# A nanobody against a phenylalanine-bearing loop of bleomycin resistance protein

A phenylalanine in a loop of bleomycin resistance protein was the most distinctive residue of this site, surrounded by side chains from a nanobody's CDR1, CDR2 and framework. All structures and effects on binding described here came from computation, and none from experiment.

Target sequence: MSGWPRTDSRATTAKRYMFKAAIPVLHVSNSAAAEEFYCNRLGFRQEFAYRPFGGPDPCYMGLARDEAELHVSSFSGDGVAGGVVFLLVDDVDELHEELRRKGVPIDTGPIDQDWGNREMYVKDADGNSIRFFCPIGG

Starting nanobody: EVQLLESGGGEVQPGGSLRLSCAASGFTFSDYYTHWYRQAPGKQREWVSTIDTLGATYYAESVKGRFTISRDNAKNTLYLQMSSLRAEDTAVYYCARSDKYSDEIIVWGQGTLVTVKP

Modelled complex:
Amino acid sequence: MSGWPRTDSRATTAKRYMFKAAIPVLHVSNSAAAEEFYCNRLGFRQEFAYRPFGGPDPCYMGLARDEAELHVSSFSGDGVAGGVVFLLVDDVDELHEELRRKGVPIDTGPIDQDWGNREMYVKDADGNSIRFFCPIGG
Amino acid sequence: EVQLLESGGGEVQPGGSLRLSCAASGFTFSDYYTHWYRQAPGKQREWVSTIDTLGATYYAESVKGRFTISRDNAKNTLYLQMSSLRAEDTAVYYCARSDKYSDEIIVWGQGTLVTVKP
């Protein structure tokens, strides 16, 4: 009988969170150009694409790489031109080598910032800034 | 009853221009996305252009720079200004409306024929 876990009414109670995630939505002017940049160059996987009218645009796309999720939209009123997203990554320098091999122009960095991050920024064709960072020493 | 009635089709020489109109009735015109589609003989109906409720416009690549969609909400009328017409633009042109709460096209006009002479 002792092989069973004891019943404990105080056993782990799962915390309930009202907010689960935030997903940035960036405005893009051309979904094919966005696919080239985010999927082919930055290595995002397209999770879905919504093109309701039978043309390439307007389009709303869900993108994911590893645990990061990002949406882009060519619909009017979705997102703003020149949006900014920070993406936490394991290693900015390793990513820099990957992006350099894929021909991605680096807008800024890699650089150590005074606030304790190593950072690197790239821009898409619509001026959206994708800012990769990792803690210095971590 | 929701109705869409196209007009303005006809024969035109290559490089010419036409303006198509679509008179709408039976619904609050400004609340809906409205579209132009076309169907050439022996082909599937294809999307040409859309104008949304905020006035943003979208075009098929084959017509970009040559066609202009517009609407006049006071007259309940959708327009397609076509210029630099080519033989491959020959088709029946349809006005269409999306459902208010979905992207599904559920209302079509009867079409107007545009013929671009060879």
């Amino acid at each position: 009988m002792s092989g069973w876990p004891r019943t404990d009414s105080r056993a782990t109670t799962a915390k309930r969170y009202m907010f689960k995630a935030a997903i940035p939505v960036l405005h893009v002017s051309n979904s094919a150009a966005a696919e080239e940049f985010y999927c082919n160059r930055l290595g995002f996987r397209q999770e879905f694409a919504y093109r309701p009218f039978g043309g390439p645009d307007p389009c709303y796309m869900g993108l994911a790489r590893d645990e990061a999720e990002l949406h882009v939209s060519s619909f009017s009123g979705d997102g703003v031109a020149g949006g900014v997203v920070f993406l936490l990554v394991d290693d900015v320098d390793e990513l820099h080598e990957e992006l350099r091999r894929k021909g991605v122009p680096i807008d800024t960095g890699p650089i150590d910032q005074d606030w304790g991050n190593r950072e690197m920024y790239v821009k898409d064709a619509d001026g959206n800034s994708i800012r990769f960072f990792c803690p210095i020493g971590g | 009853e929701v109705q869409l009635l196209e007009s303005g089709g006809g024969e035109v020489q290559p490089g010419g221009s036409l303006r198509l109109s679509c008179a709408a009735s039976g619904f609050t015109f400004s609340d809906y996305y409205t579209h132009w589609y076309r169907q050439a003989p022996g082909k599937q109906r294809e999307w040409v252009s859309t104008i949304d409720t905020l006035g943003a416009t979208y075009y098929a690549e084959s017509v970009k720079g040559r066609f202009t969609i517009s609407r006049d909400n006071a007259k309940n009328t959708l327009y397609l200004q076509m210029s630099s017409l080519r033989a491959e633009d020959t088709a029946v042109y349809y006005c269409a409306r999306s459902d208010k709460y979905s992207d599904e096209i559920i209302v079509w006009g009867q079409g107007t024929l545009v013929t671009v002479k060879p």

Residues are numbered sequentially along each chain, without an antibody numbering scheme. The phenylalanine, target Phe53, lay against binder Tyr33, His35, Trp47 and Thr50, while binder Tyr37 hydrogen-bonded to its backbone. A second target loop, Ser74 to Asp78, ran alongside. Each step altered the working design, the best so far, and its changes were kept only if the prediction improved.

## CDR3 beside the phenylalanine loop

The first step, D99R/D103V, replaced two CDR3 aspartates: Asp99 had no settled partner, and Asp103 rested against target Pro52. By the model, the variant was less likely to bind. It could not be placed reliably, so no contacts explained the loss, and neither change could be singled out.

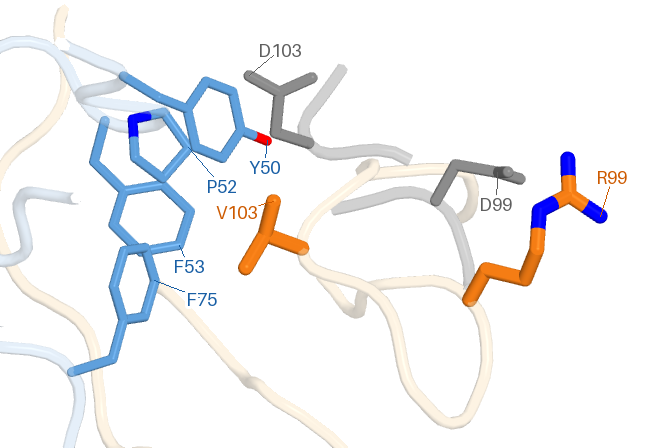
D99R/D103V is shown near target Tyr50, Pro52, Phe53 and Phe75, with old side chains in gray, new ones in orange and target residues in blue. The close-ups each come from a single predicted structure, whose polar contacts are dashed; only those that persist from model to model count as bonds in the text.

## CDR1 and CDR2 around target Phe53 and Ser76

T50V/Y58L altered CDR2, where Thr50 touched target Phe53, and Tyr58 lay across target Asp57 and Pro58 while hydrogen-bonding to the Ser76 backbone. Binding became far less likely in the model, and the arrangement of the complex was uncertain. Leucine lacks tyrosine's flat ring and hydroxyl, a plausible cost, though this step alone could not separate the changes.

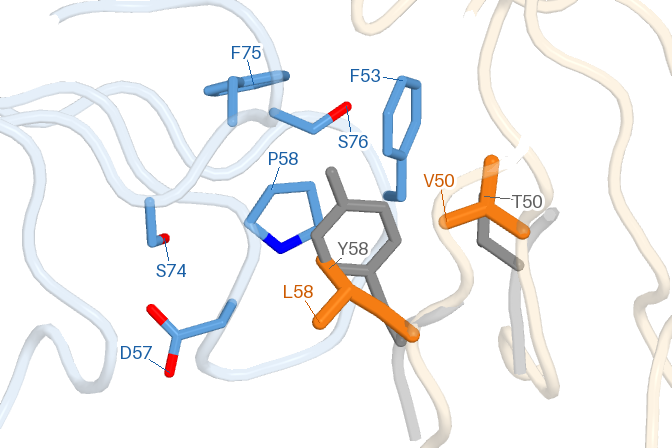
T50V/Y58L is shown with target Phe53, Asp57, Pro58 and Ser76.

In T50S/A56S, serine replaced both the threonine beside target Phe53 and an alanine that grazed target Ser76. The model judged this variant much less likely to bind and gave it no dependable position. Losing threonine's methyl group may have left the phenyl ring less well covered, or the hydroxyl added at binder position 56 may have fitted poorly.

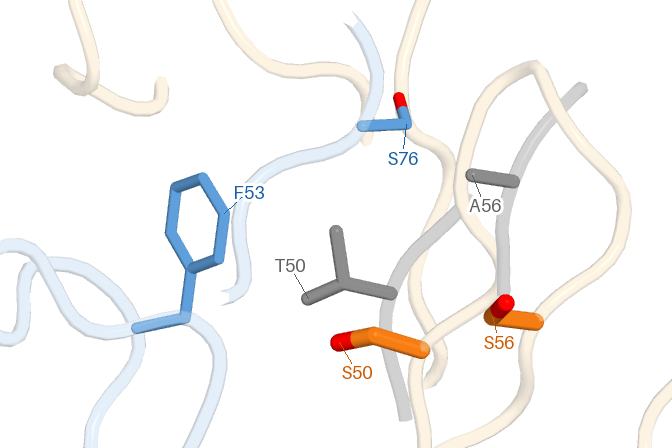
T50S/A56S appears beside target Phe53 and Ser76.

Y33F/L54W removed the hydroxyl from a CDR1 tyrosine lying against target Phe53 and enlarged a CDR2 leucine that just reached target Ser76. The predicted likelihood of binding fell steeply. No trustworthy structure emerged to show whether the missing hydroxyl, the bulky indole or both were responsible.

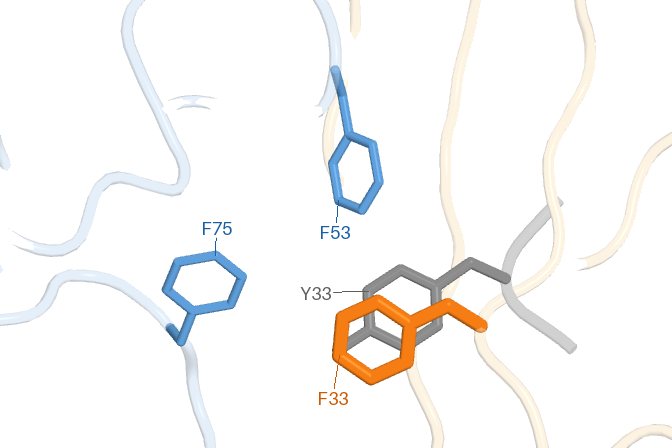
Y33F is shown with target Phe53 and Phe75.

D52Q/Y58E changed two CDR2 residues that hydrogen-bonded to target Ser76, with the tyrosine also covering target Asp57 and Pro58. This pair was far less likely to bind, by the model, and its placement was unresolved. Glutamate may have been repelled by target Asp57, while the longer glutamine may have missed the serine.

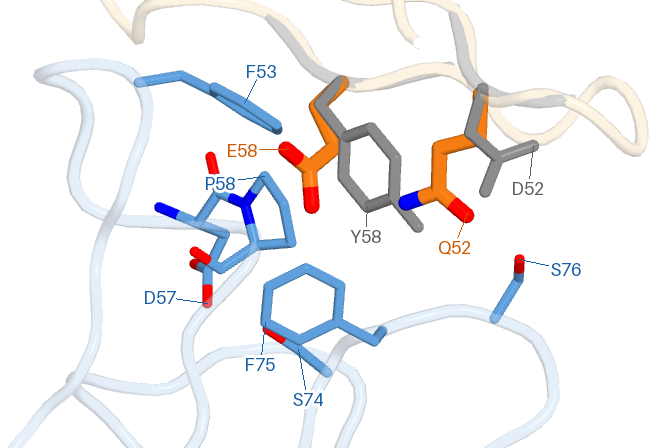
D52Q/Y58E is overlaid on the earlier design's pose, near target Asp57, Pro58 and Ser76.

Y33I came alone, exchanging the CDR1 ring next to target Phe53 for a branched aliphatic chain. The model rated binding less likely and settled on no clear geometry. Hydrophobicity was apparently insufficient here, perhaps because isoleucine offers neither the shape nor the hydroxyl of tyrosine.

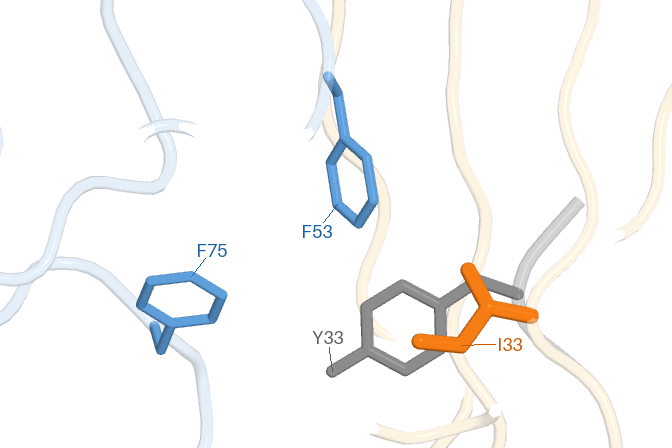
Y33I appears beside target Phe53 and Phe75.

T50V also came alone, swapping a hydroxyl for a methyl group beside target Phe53. By the model, the variant was more likely to bind, and it became the working design. Val50 still touched the ring, and binder Glu61 now met target Pro56, although binder Tyr37 lost its hydrogen bond. A less polar neighbor may have suited the phenyl ring in this background. The result also pointed to Y58L as the damaging half of T50V/Y58L.

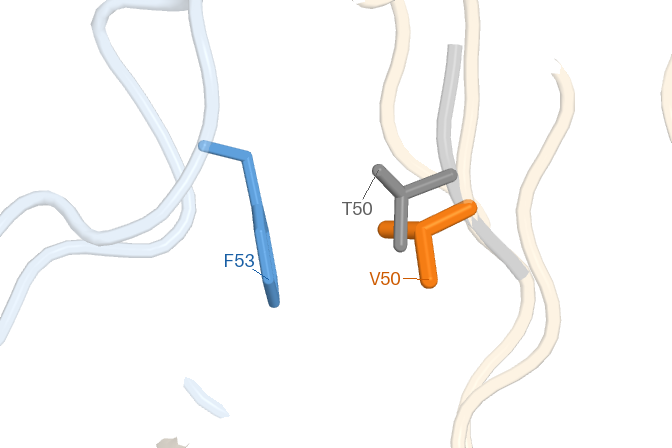
T50V is shown next to target Phe53.

## Hydrogen bonds to the second loop

Y101M replaced a CDR3 tyrosine that leaned on target Phe75 and Asp78, hydrogen-bonded to that aspartate, and bonded through its own backbone to target Tyr50. Modelled binding became less likely. Met101 touched target Phe53, Pro58 and Phe75 but made neither hydrogen bond. Binder Tyr33 also lost contact with both phenylalanines, and binder Trp47 with target Gly55. A flexible, nonpolar chain seemed a poor substitute for a ring with a polar tip.

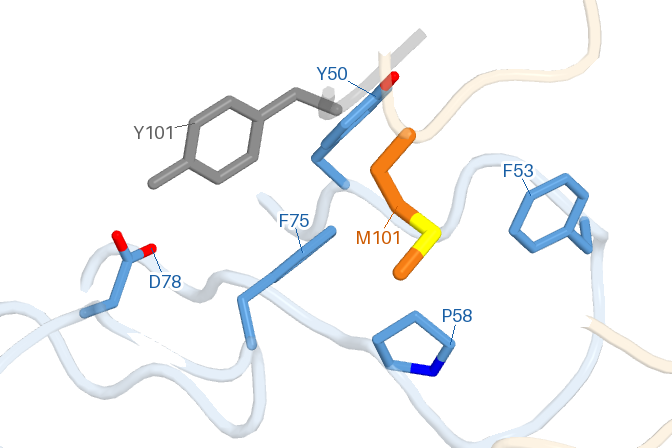
Y101M is shown among target Tyr50, Phe53, Pro58, Phe75 and Asp78.

Y58K acted on the CDR2 tyrosine that covered target Asp57 and Pro58 and, in this working design, hydrogen-bonded to the backbone of target Ser74 and Ser76. The model found the variant far less likely to bind and could not orient it with confidence. Any attraction between lysine and target Asp57 apparently failed to replace the tyrosine's packing and hydrogen bonds.

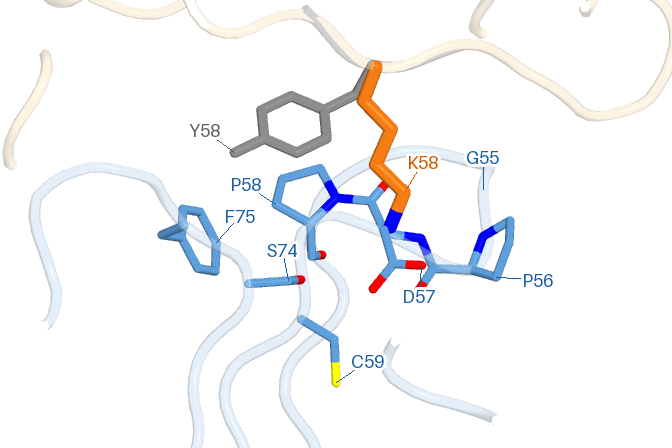
Y58K is overlaid on the earlier design's pose, near target Asp57, Pro58, Ser74 and Phe75.

With D52M, methionine took the place of the CDR2 aspartate bonded to target Ser76. The computed chance of binding dropped sharply, leaving no reliable complex. A short carboxylate accepts hydrogen bonds far better than a long thioether does, which probably mattered beside this serine.

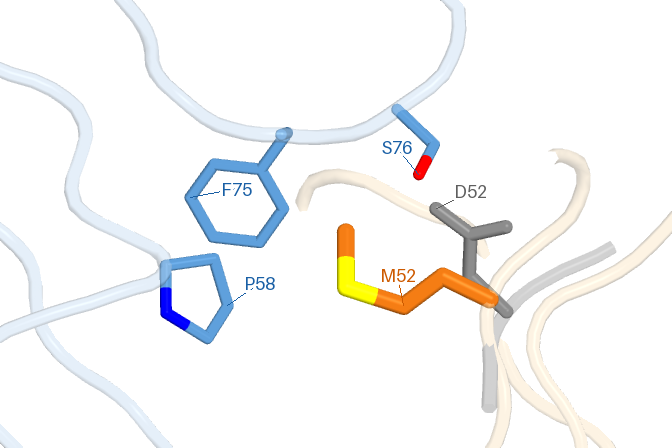
D52M appears with target Pro58, Phe75 and Ser76.

## The CDR3 edge of the pocket

D103V/I105D moved a negative charge along CDR3, from Asp103, which touched target Pro52, to the position of Ile105, which had no lasting target contact. The pair made binding more likely, by the model, and joined Val50 in the working design. Val103 lay against target Phe53, Asp105 found no steady partner, and binder Lys100 gained a hydrogen bond to the target Ser76 backbone. Extra nonpolar cover for the phenyl ring may have helped, but this step did not isolate either change.

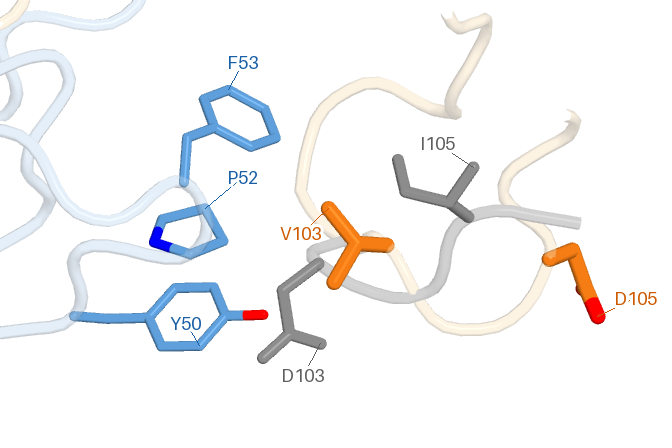
D103V/I105D is shown with target Tyr50, Pro52 and Phe53.

## The pocket walls and the rim at target Ser76

H35L/L54N changed the CDR1 histidine against target Phe53 and the CDR2 leucine now resting on target Ser76. The resulting nanobody was predicted to be less likely to bind. Leu35 kept the ring contact, Asn54 hydrogen-bonded to the serine, and binder Tyr101 gained packing against target Tyr50. However, binder Lys100 lost its hold on the target: its Phe75 contact, its Ser76 backbone bond and its salt bridge with Asp78. Those losses may have outweighed the local gains.

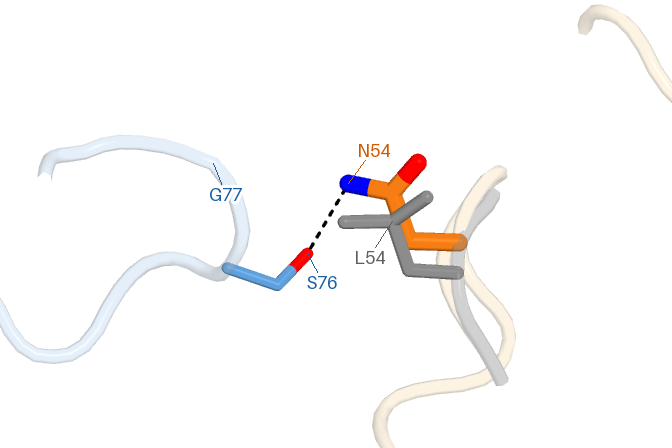
L54N appears beside target Ser76 and Gly77.

L54T/Y58R replaced the same leucine at target Ser76, together with the tyrosine spanning target Asp57, Pro58 and the second loop's backbone. In the model, binding was much less likely, and no arrangement was convincing. The earlier losses at binder position 58 made arginine the stronger suspect, although threonine could have contributed.

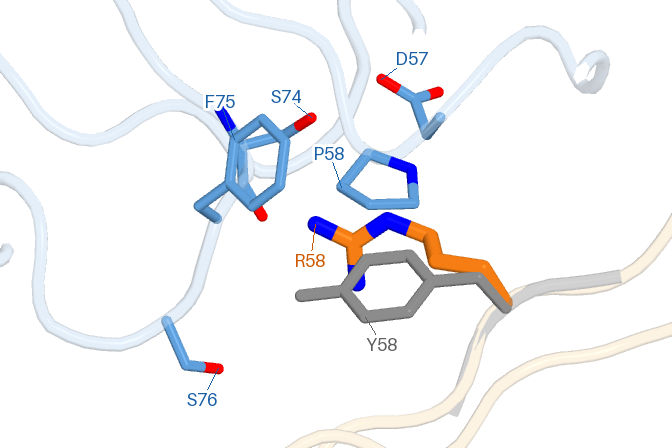
Y58R is overlaid on the earlier design's pose, near target Asp57, Pro58, Ser74 and Ser76.

Y33W/K100S enlarged the CDR1 ring touching target Phe53 and Phe75, and shortened the CDR3 lysine that engaged target Phe75, Ser76 and Asp78. This left the nanobody far less likely to bind, by the model. Trp33 still met both phenylalanines, whereas Ser100 only brushed target Phe53. Loss of the lysine's reach and charge seemed the likelier cause, though tryptophan was never tried alone.

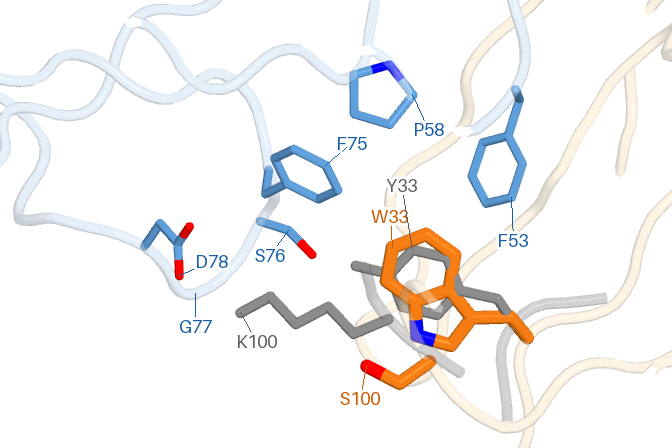
Y33W/K100S is shown among target Phe53, Phe75, Ser76 and Asp78.

L54H/Y59H put histidines in place of Leu54, against target Ser76, and Tyr59, which skimmed target Pro56. The model found the variant about as likely to bind, and the working design stayed as it was. His54 kept the serine contact, while His59 had no stable partner. Binder Tyr37 regained its bond to target Phe53 and binder Trp47 met target Gly54, but binder Val50 left the phenyl ring and binder Tyr58 lost its bond to target Ser76. These shifts may have cancelled out.

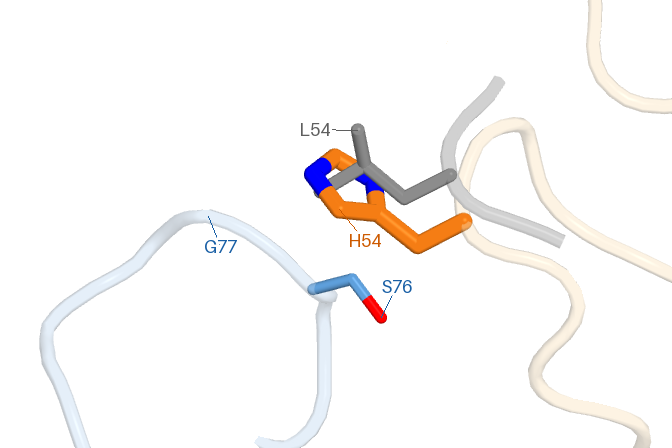
L54H is shown next to target Ser76 and Gly77.

H35L/D52A removed the imidazole beside target Phe53 and the carboxylate bonded to target Ser76. Predicted binding became far less likely, with no credible placement. Alanine's side chain cannot hydrogen-bond, so the result agreed with D52M in suggesting a need for the aspartate, although H35L may have shared the blame.

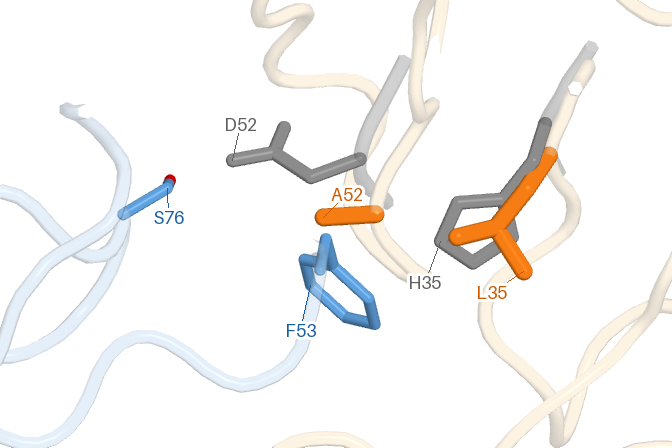
H35L/D52A appears with target Phe53 and Ser76.

## CDR2 and CDR3 across both loops

A56H/Y101V enlarged the alanine at the fringe of target Ser76 and shrank the tyrosine engaging target Tyr50, Phe75 and Asp78. By the model, the pair was much less likely to bind, and its contacts could not be established. Valine could not supply the tyrosine's hydrogen bond to the aspartate, a probable cost, and histidine may have crowded the rim.

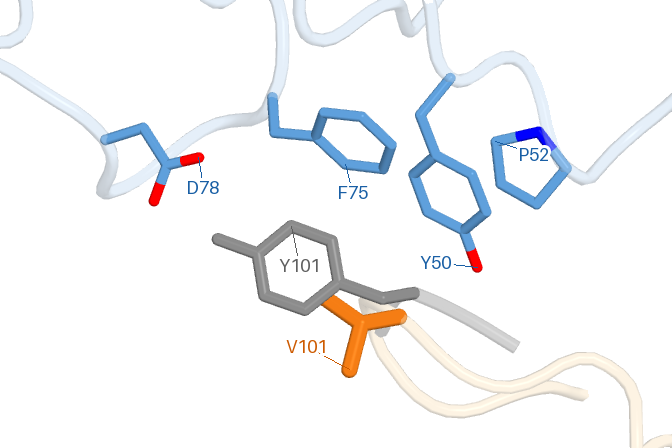
Y101V is shown with target Tyr50, Pro52, Phe75 and Asp78.

V50T/D99R restored threonine where Val50 touched target Phe53 and reversed the charge of Asp99, which by now grazed the same residue. The model rated this variant more likely to bind, and both changes were kept. Thr50 stayed against the ring and Arg99 scarcely reached it. Binder Tyr37 recovered its bond to the target Phe53 backbone, and binder Trp47 gained contact with target Gly54. Those gains may have helped, but credit could not be assigned to either change. Since valine had been favored earlier, either arginine offset its loss or the preference at binder position 50 depended on its surroundings.

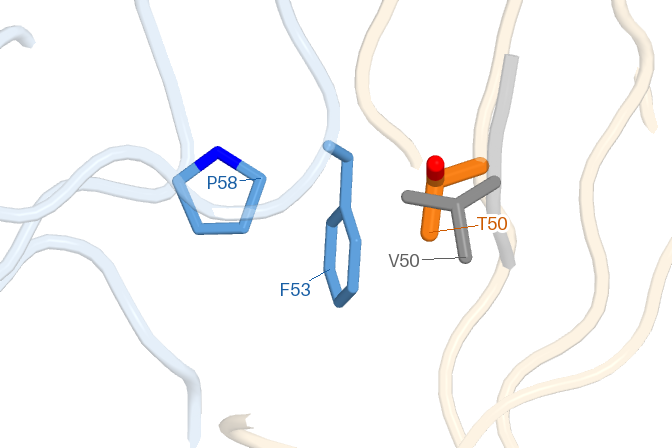
V50T appears beside target Phe53 and Pro58.

## The whole interface

That step gave the best design overall, which differed from the start by D99R/D103V/I105D. It was far more likely to bind than the start, by the model, although its predicted interface carried only moderate confidence.

Final nanobody: EVQLLESGGGEVQPGGSLRLSCAASGFTFSDYYTHWYRQAPGKQREWVSTIDTLGATYYAESVKGRFTISRDNAKNTLYLQMSSLRAEDTAVYYCARSRKYSVEDIVWGQGTLVTVKP

Only I105D separated it from the unfavorable variant of the first step. That change therefore mattered in this background, although Asp105 made no steady target contact that could explain why.

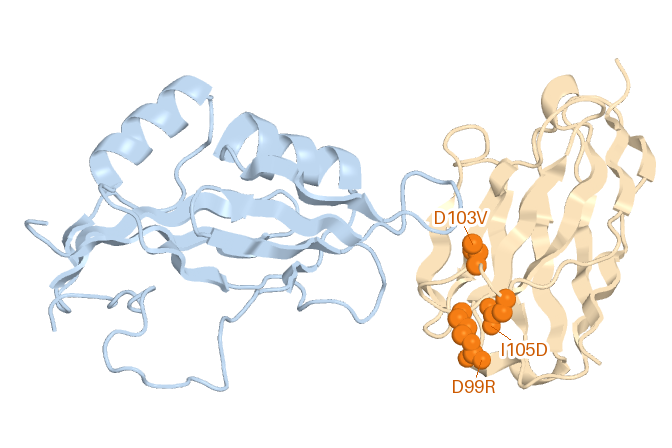
The whole final complex is shown with the target in pale blue, the binder in pale orange and side chains that differ from the start as orange spheres.

The predictions favored a binder that enclosed target Phe53 with the rings of Tyr33, His35 and Trp47 and secured its backbone with Tyr37. Small branched side chains completed the binder's pocket: threonine or valine at position 50, and valine at 103 when accompanied by Asp105.

Along the second loop, they favored polar groups of suitable reach. Binder Asp52 bonded to target Ser76, and binder Tyr58 linked that loop's backbone to target Asp57 and Pro58. Binder Lys100 and Tyr101 each combined packing against target Phe75 with a polar link to target Asp78.

The predictions disfavored aliphatic or charged replacements for binder Tyr58, and nonpolar ones for binder Asp52 or Tyr101. Every variant that gave up binder Tyr33, His35 or Lys100 also fared worse, though the latter two were never changed alone. Histidines at binder positions 54 and 59 were tolerated together, suggesting some freedom at the rim.